The target is a bacterial DUF2173 domain-containing protein.

Target sequence: MGLIRDLMAQPGVLAAGEYSYRGDRFSYEGNLTREMARMASIMCRATHMGVHMECDILGVFCPGCGLVPSRGWAVRGPRFSVCVMANFFCILENRDGVMNAVLKCMHESLDEVAIDMV

Starting nanobody binder, numbered sequentially along its chain: QWQLVESGGGLVQAGGSLRLSCTASGFTFSNFKMGWYRQTAGNEREWVAFITSRGDTYYADSVKGRFTISRDNAKNTVYLQMNSLKPEDTAVYYCATSFTSEDGFTEYWGQGTPVTVSS

Predicted structure:
């Protein structure tokens, strides 16, 4: 079993995927074209690297405030949201409770693993 | 074009069984998470069950243990086996999926198949 399978079990999840830290591979399950999943993997990886750097910079000004290391990020669009944690992404509907279920699932799966920049 | 067509609805006595079918055309069915929903008059559509492309099945609490979702990828068909039917299961049943591509987001719904459970 894996995190992608657990995410796909959540009502309201359209797709979930994993990208390599080097950016040369990805895999996914769900209701996306392969090309869209490839683009999502590239964009989510690039965005995660930027978020991680931003959080590290903020951590210099607030040591011990609990921001570092960053665990991930989410973007809420008008119809869908994207959540990223570690090297996994999830595309989900903006229905009540779906985001919270996804975040819980990702946190529980990844709590024991350090999340670092690639 | 992508289409979903439901069939198998009808009138049944409480405690009875029905098997609904949903046949897809115009896309590769085997890669998709597929769902069944139902709607009573004056209410929003309610999720009933879904099945992932891997064949994992999930159910709303109200139908768990009584309904079974399954798929036959060779026939592009999803089934909902409904057992131990209750009058509160009376609704129009829809199969549905959604899809995101370079062309945007689209929801696909069948036209629905009515199920009436008499007491």
């Amino acid at each position: 079993m894996g995190l992608i399978r657990d995410l796909m079990a959540q009502p309201g999840v359209l797709a979930a995927g994993e990208y390599s830290y080097r950016g040369d591979r990805f895999s996914y399950e769900g209701n996306l074209t392969r090309e869209m999943a490839r683009m999502a993997s590239i964009m989510c990886r690039a965005t995660h690297m930027g978020v991680h750097m931003e959080c590290d910079i903020l951590g210099v000004f607030c040591p011990g405030c609990g921001l570092v290391p960053s665990r991930g990020w989410a973007v809420r669009g008008p119809r869908f949201s994207v959540c990223v944690m570690a090297n996994f992404f999830c595309i989900l509907e903006n229905r009540d409770g779906v985001m919270n279920a996804v975040l819980k699932c990702m946190h529980e799966s990844l709590d024991e693993v350090a999340i670092d920049m690639v | 074009q992508w289409q979903l067509v439901e069939s198998g609805g009808g009138l049944v006595q409480a405690g009875g069984s029905l098997r609904l079918s949903c046949t897809a055309s115009g896309f590769t069915f085997s890669n998709f998470k597929m769902g069944w929903y139902r709607q009573t008059a004056g209410n929003e559509r309610e999720w009933v069950a879904f099945i992932t492309s891997r064949g994992d099945t999930y159910y709303a609490d109200s139908v768990k243990g009584r309904f079974t979702i399954s798929r036959d990828n060779a026939k592009n068909t999803v089934y909902l086996q409904m057992n131990s039917l209750k009058p509160e299961d009376t609704a129009v049943y829809y199969c549905a999926t959604s899809f995101t591509s370079e062309d945007g987001f689209t929801e696909y719904w069948g036209q629905g198949t009515p199920v009436t459970v008499s007491s």

All structures and binding outcomes here come from computation rather than measurement.

## Trial 1: Three aromatic positions

What does F32L + Y58W + F105H do for the binder?

Prediction: It comes out behind the start, which remains the working design. The original rings rest on the target: F32 on N31, Y58 on A9, and F105 on L14 and F80. The variant cannot be placed reliably, so the cause is unclear.

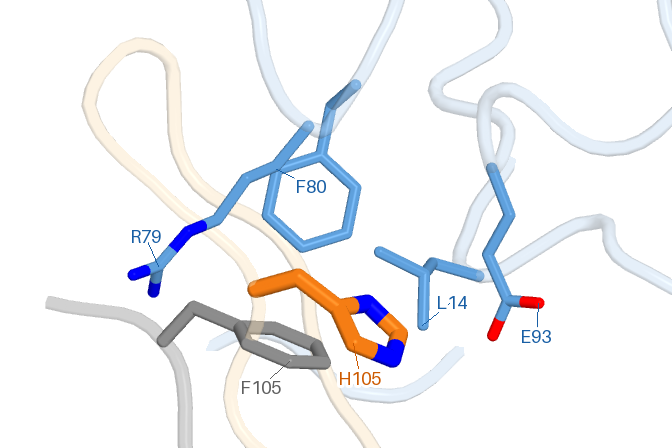
F105H overlaid on the earlier pose, with the old side chain gray, the new orange, and target L14, R79, F80 and E93 blue. These views use one predicted model apiece and draw its polar contacts as dashes; the text counts only contacts that most of the models share.

## Trial 2: Lysine and serine

How does K33F + S98Q fare?

Prediction: The calculation disfavors it. Binder K33 hydrogen-bonds to the target backbone at M8, Q10 and V13, which a phenylalanine side chain cannot do. That is a plausible cost, although the new pose is uncertain and the replacements are not separated.

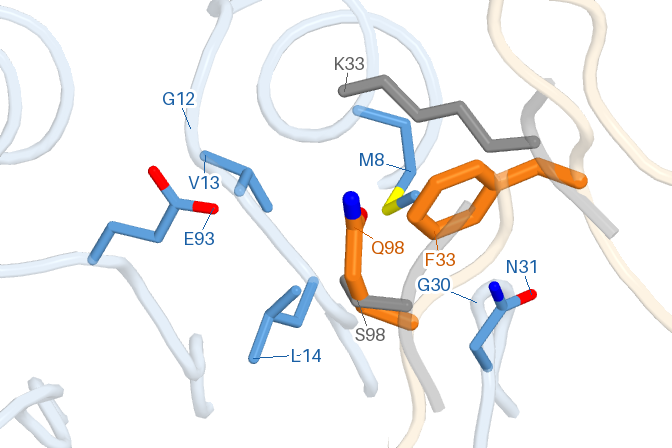
K33F + S98Q beside target M8, V13, L14 and N31.

## Trial 3: An extra methyl

Does S53T alone matter?

Prediction: It is predicted to impair binding. Binder S53 hydrogen-bonds to target E29. Threonine keeps the hydroxyl, so its added methyl may fit poorly, but there is no dependable pose to confirm this.

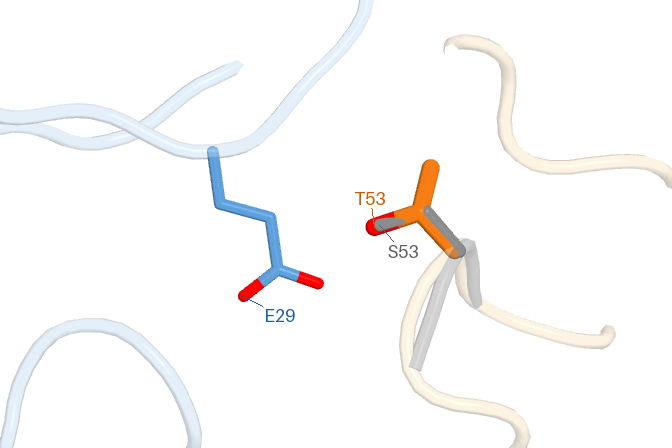
S53T overlaid on the earlier pose, beside target E29.

## Trial 4: Changing charges

What follows from R54G + F99D?

Prediction: The pair comes out behind. Glycine removes binder R54's salt bridge to target E29, while aspartate puts a charge where F99 lay against target N31, L32 and T33. Either could hurt, and the new arrangement is unresolved.

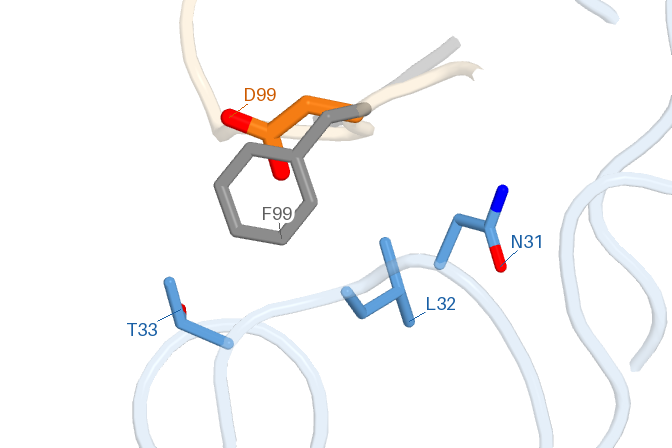
F99D overlaid on the earlier pose, beside target N31, L32 and T33.

## Trial 5: Two threonines

How does S53T + S98T compare?

Prediction: It is predicted to bind worse. The binder's serines bond to target E29 and, through the backbone at position 98, target N31. No trustworthy pose emerges, but S53T is unfavorable alone and may suffice to explain this.

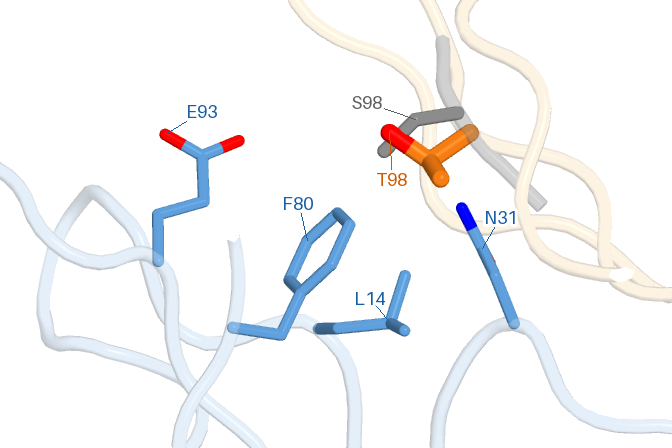
S98T near target L14, N31, F80 and E93.

## Trial 6: A ring hydroxyl

What about F105Y?

Prediction: The calculation finds little difference. The ring keeps target F80 and trades target L14 for R79. Elsewhere, binder K33 loses its packing on target M8, and binder S53 its bond to target E29, with no evident net cost. The replacement is not kept.

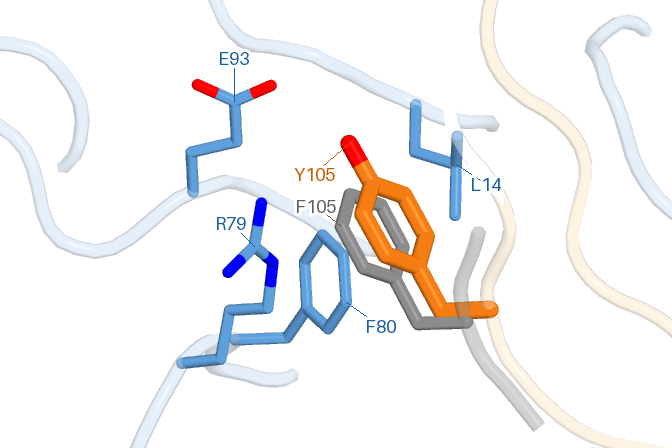
F105Y among target L14, R79, F80 and E93.

## Trial 7: CDR2 and CDR3 together

Does F50L + T97A + F99T help?

Prediction: It is disfavored. Binder F50 covers target A9 through P11, binder F99 covers target N31 through T33, and binder T97 hydrogen-bonds to target N31. Two rings and that hydroxyl disappear together, and without a credible pose none can be singled out.

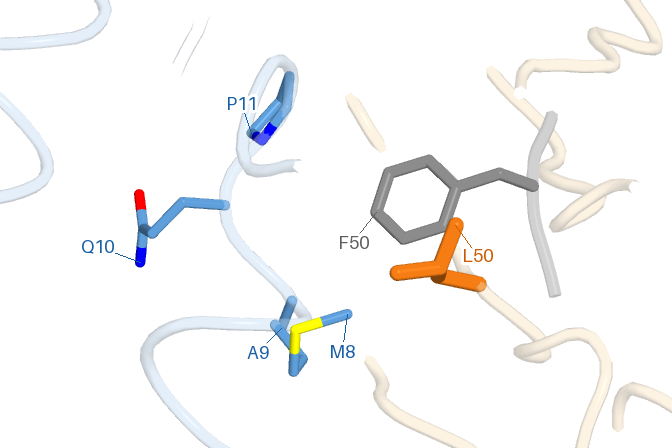
F50L beside target M8, A9, Q10 and P11.

## Trial 8: Two CDR3 serines

What does S98T + S101F achieve?

Prediction: It comes out about level and is set aside. Binder T98 adds packing on target L14 and F80, while F101 finds no lasting contact. Binder E107 gains a salt bridge to target R79, but binder T100 loses its backbone bond to target N31. These changes may cancel.

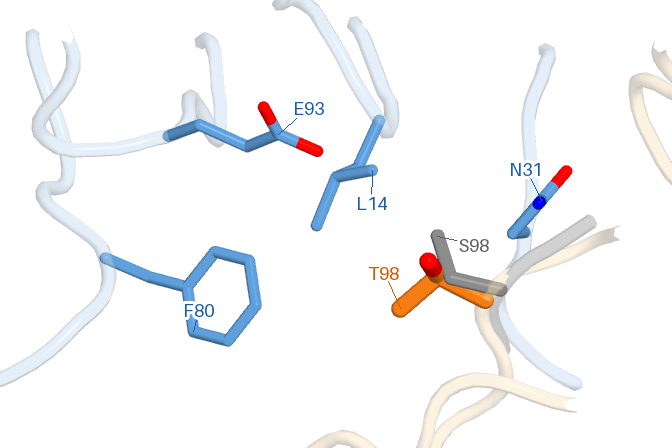
S98T with target L14, N31, F80 and E93.

## Trial 9: Two tyrosines

How is F32Y + F99Y received?

Prediction: It is predicted to impair binding. Both original phenylalanines touch target N31. The added hydroxyls might be hard to accommodate there, though the variant's placement is too uncertain to say.

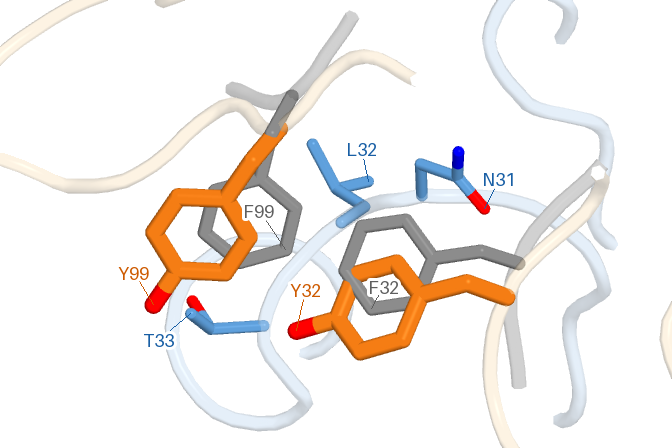
F32Y + F99Y beside target N31, L32 and T33.

## Trial 10: Three phenylalanines

What happens with F32L + F50M + F99G?

Prediction: Computed binding is about unchanged, so the start remains the working design. Leucine and methionine preserve the old packing, suggesting that neither position requires a ring. Glycine gives up most of F99's contact, perhaps offset by binder T100 and F105 reaching target M36.

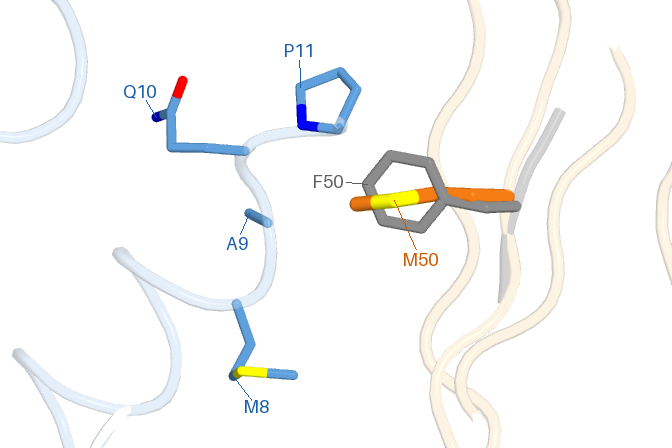
F50M against target M8, A9, Q10 and P11.

## Trial 11: Threonine to leucine

Does T100L make a difference?

Prediction: It comes out far ahead and becomes the working design. Threonine packed only against target L32, whereas leucine reaches target L14, L32 and M36. Its backbone keeps the hydrogen bond to target N31 and adds one to T33. The larger, nonpolar side chain probably fills a hydrophobic patch and helps seat CDR3 along the target's loop.

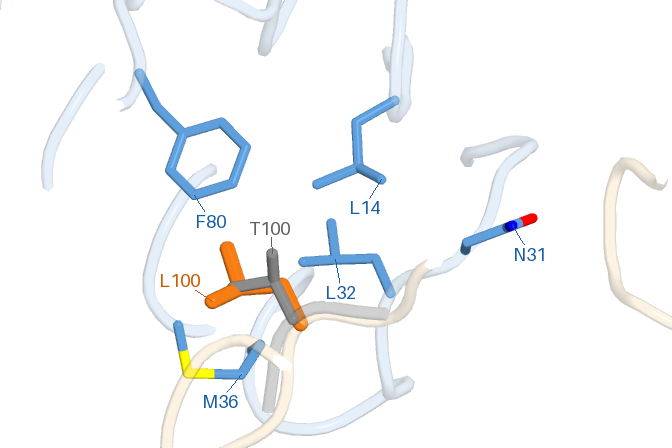
T100L among target L14, N31, L32, M36 and F80.

## Trial 12: Smaller neighbors

What is the effect of S98A + F99L?

Prediction: The calculation has no clear preference, and the pair is not kept. Alanine retains the backbone bond to target N31, and leucine covers the same target stretch as phenylalanine. Those preserved contacts probably explain the tie.

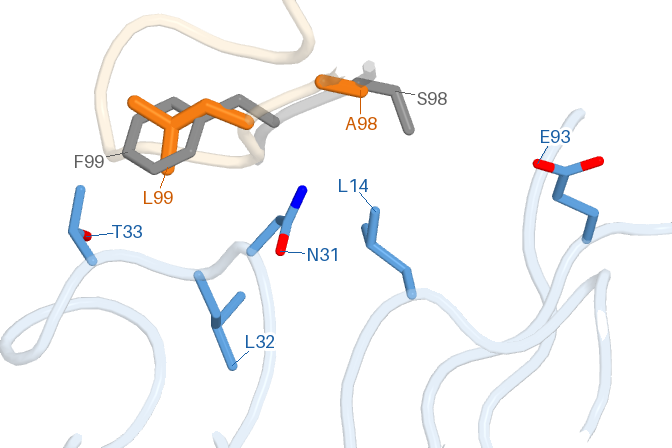
S98A + F99L near target L14, N31, L32 and T33.

## Trial 13: One replacement per loop

Where does N31P + Y58V + S98Q land?

Prediction: It is predicted to bind better, and all three replacements join the working design. Binder Q98 keeps the backbone bond to target N31 and now reaches target L14. Binder position 31 still only grazes the target, while V58 loses most of tyrosine's contact with target A9. Elsewhere, binder R54 meets target R5, binder E107 pairs with target R79, and binder W47 leaves target P11. Glutamine's reach may help, but its contribution is not isolated.

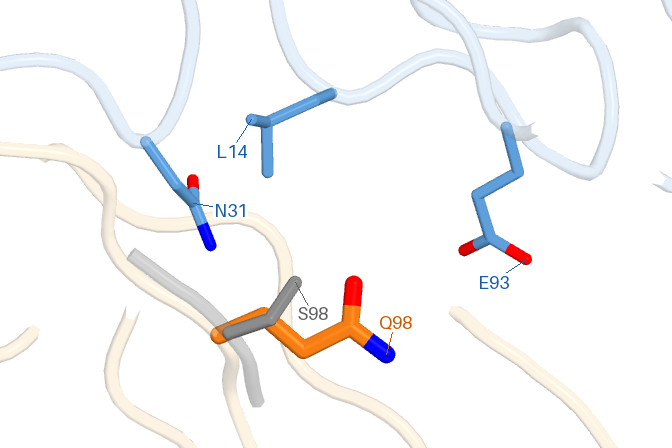
S98Q beside target L14, N31 and E93.

## Trial 14: Threonine to isoleucine

Is T52I worthwhile?

Prediction: It comes out behind. Both side chains lie against target M8, and the variant even regains packing on target A9 and P11. The contacts do not explain this result.

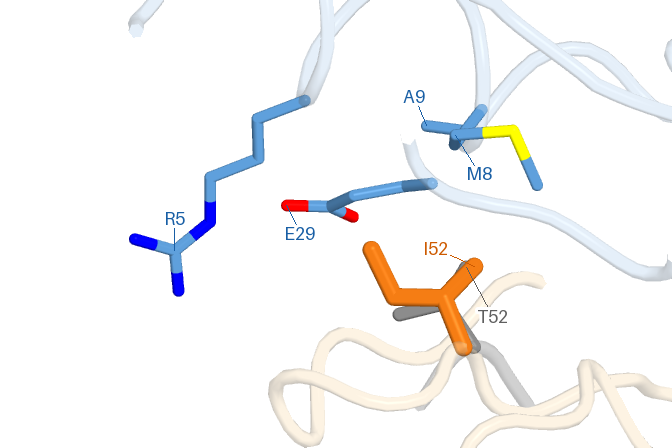
T52I near target R5, M8, A9 and E29.

## Trial 15: A polar stretch

How does F99T + L100H + S101N perform?

Prediction: It is predicted to bind far worse. Binder H100 keeps the backbone bonds and touches target L32, but loses target L14 and M36. T99 exchanges ring packing for a hydrogen bond to target N31's backbone, and N101 meets target T33. Lost hydrophobic coverage is the likely cost, consistent with trial 11, though all three replacements may contribute.

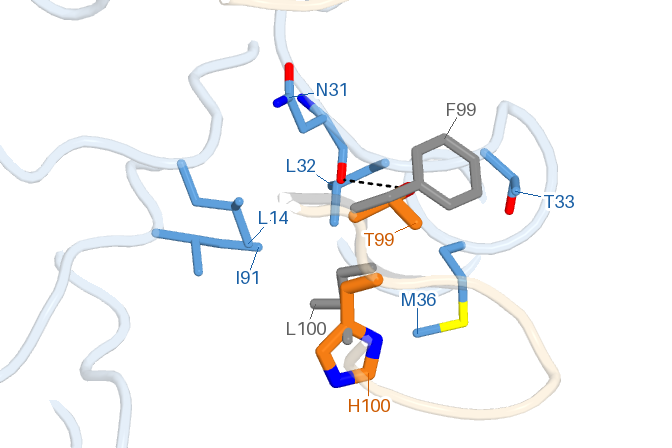
F99T + L100H among target L14, N31, L32, T33 and M36.

## Trial 16: An amide and a hydroxyl

What does V58N + F105Y bring?

Prediction: The calculation favors it, and both replacements enter the working design. Where valine only brushed the target, N58 hydrogen-bonds to the backbone of target A9. Y105 rests on target R79 and F80, as phenylalanine did. F105Y was neutral alone, which points toward asparagine, although that comparison used a different background.

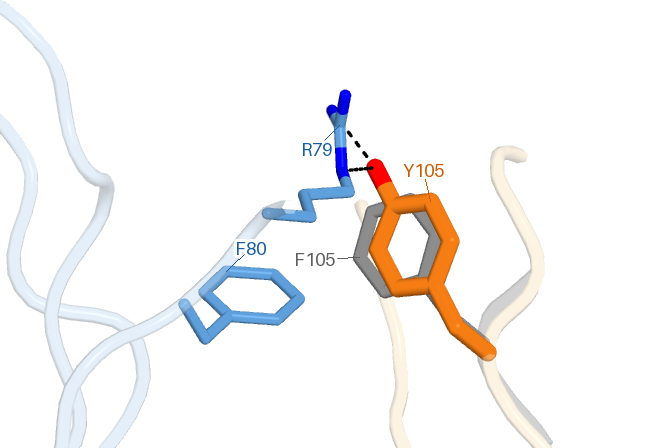
F105Y against target R79 and F80.

## Trial 17: Lysine and tyrosines

How does F32K + N58Y + F99Y turn out?

Prediction: It falls far behind. Binder K32 scarcely reaches target N31, which phenylalanine packed against, and Y58 trades the bond to target A9 for packing. Y99 keeps the old contacts. Binder K33 and T52 also lose packing on target M8, and binder L100 shifts from target L14 to F80, so the cost may be spread across the interface.

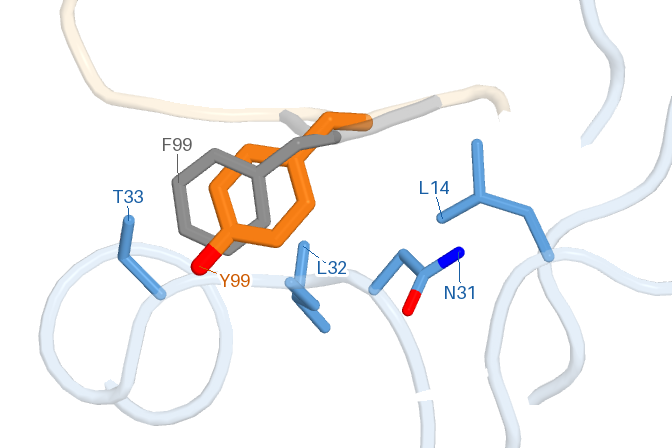
F99Y beside target L14, N31, L32 and T33.

## What this target wants

The best design is that of trial 16, carrying N31P + Y58N + S98Q + T100L + F105Y relative to the start. It is predicted to bind far better than the start, with a confidently modelled interface.

Final sequence: QWQLVESGGGLVQAGGSLRLSCTASGFTFSPFKMGWYRQTAGNEREWVAFITSRGDTNYADSVKGRFTISRDNAKNTVYLQMNSLKPEDTAVYYCATQFLSEDGYTEYWGQGTPVTVSS

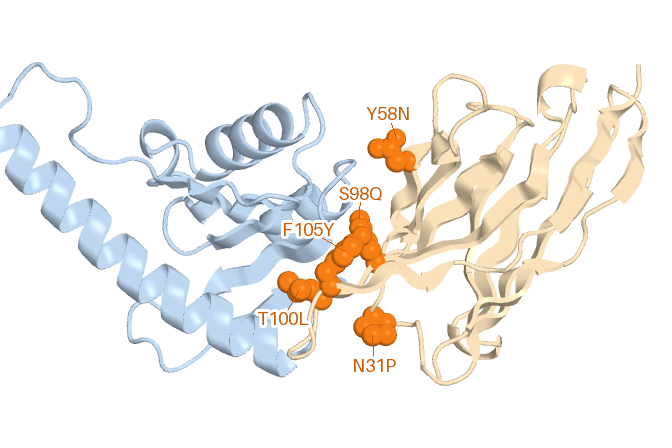
The final complex, with the target pale blue, the binder pale orange, and side chains that differ from the start as orange spheres.

The predictions most clearly favor a hydrophobic side chain, here leucine, at binder position 100, covering target L14, L32 and M36 while its backbone bonds to target N31 and T33. Around it, they favor nonpolar packing from binder positions 32, 50 and 99, where some smaller residues are tolerated, and a phenylalanine or tyrosine at 105 against target F80.

The favored design also has well-placed polar groups. Binder K33 and N58 bond to the target backbone between M8 and V13, and binder R54 and D56 form salt bridges with target E29 and R5. Binder T97, Q98 and E102 hydrogen-bond to target N31, E93 and T33, respectively.

The calculation disfavors S53T and T52I individually. It also disfavors combinations that remove binder K33 or R54, put tyrosine at 99, or make positions 99 and 100 polar together.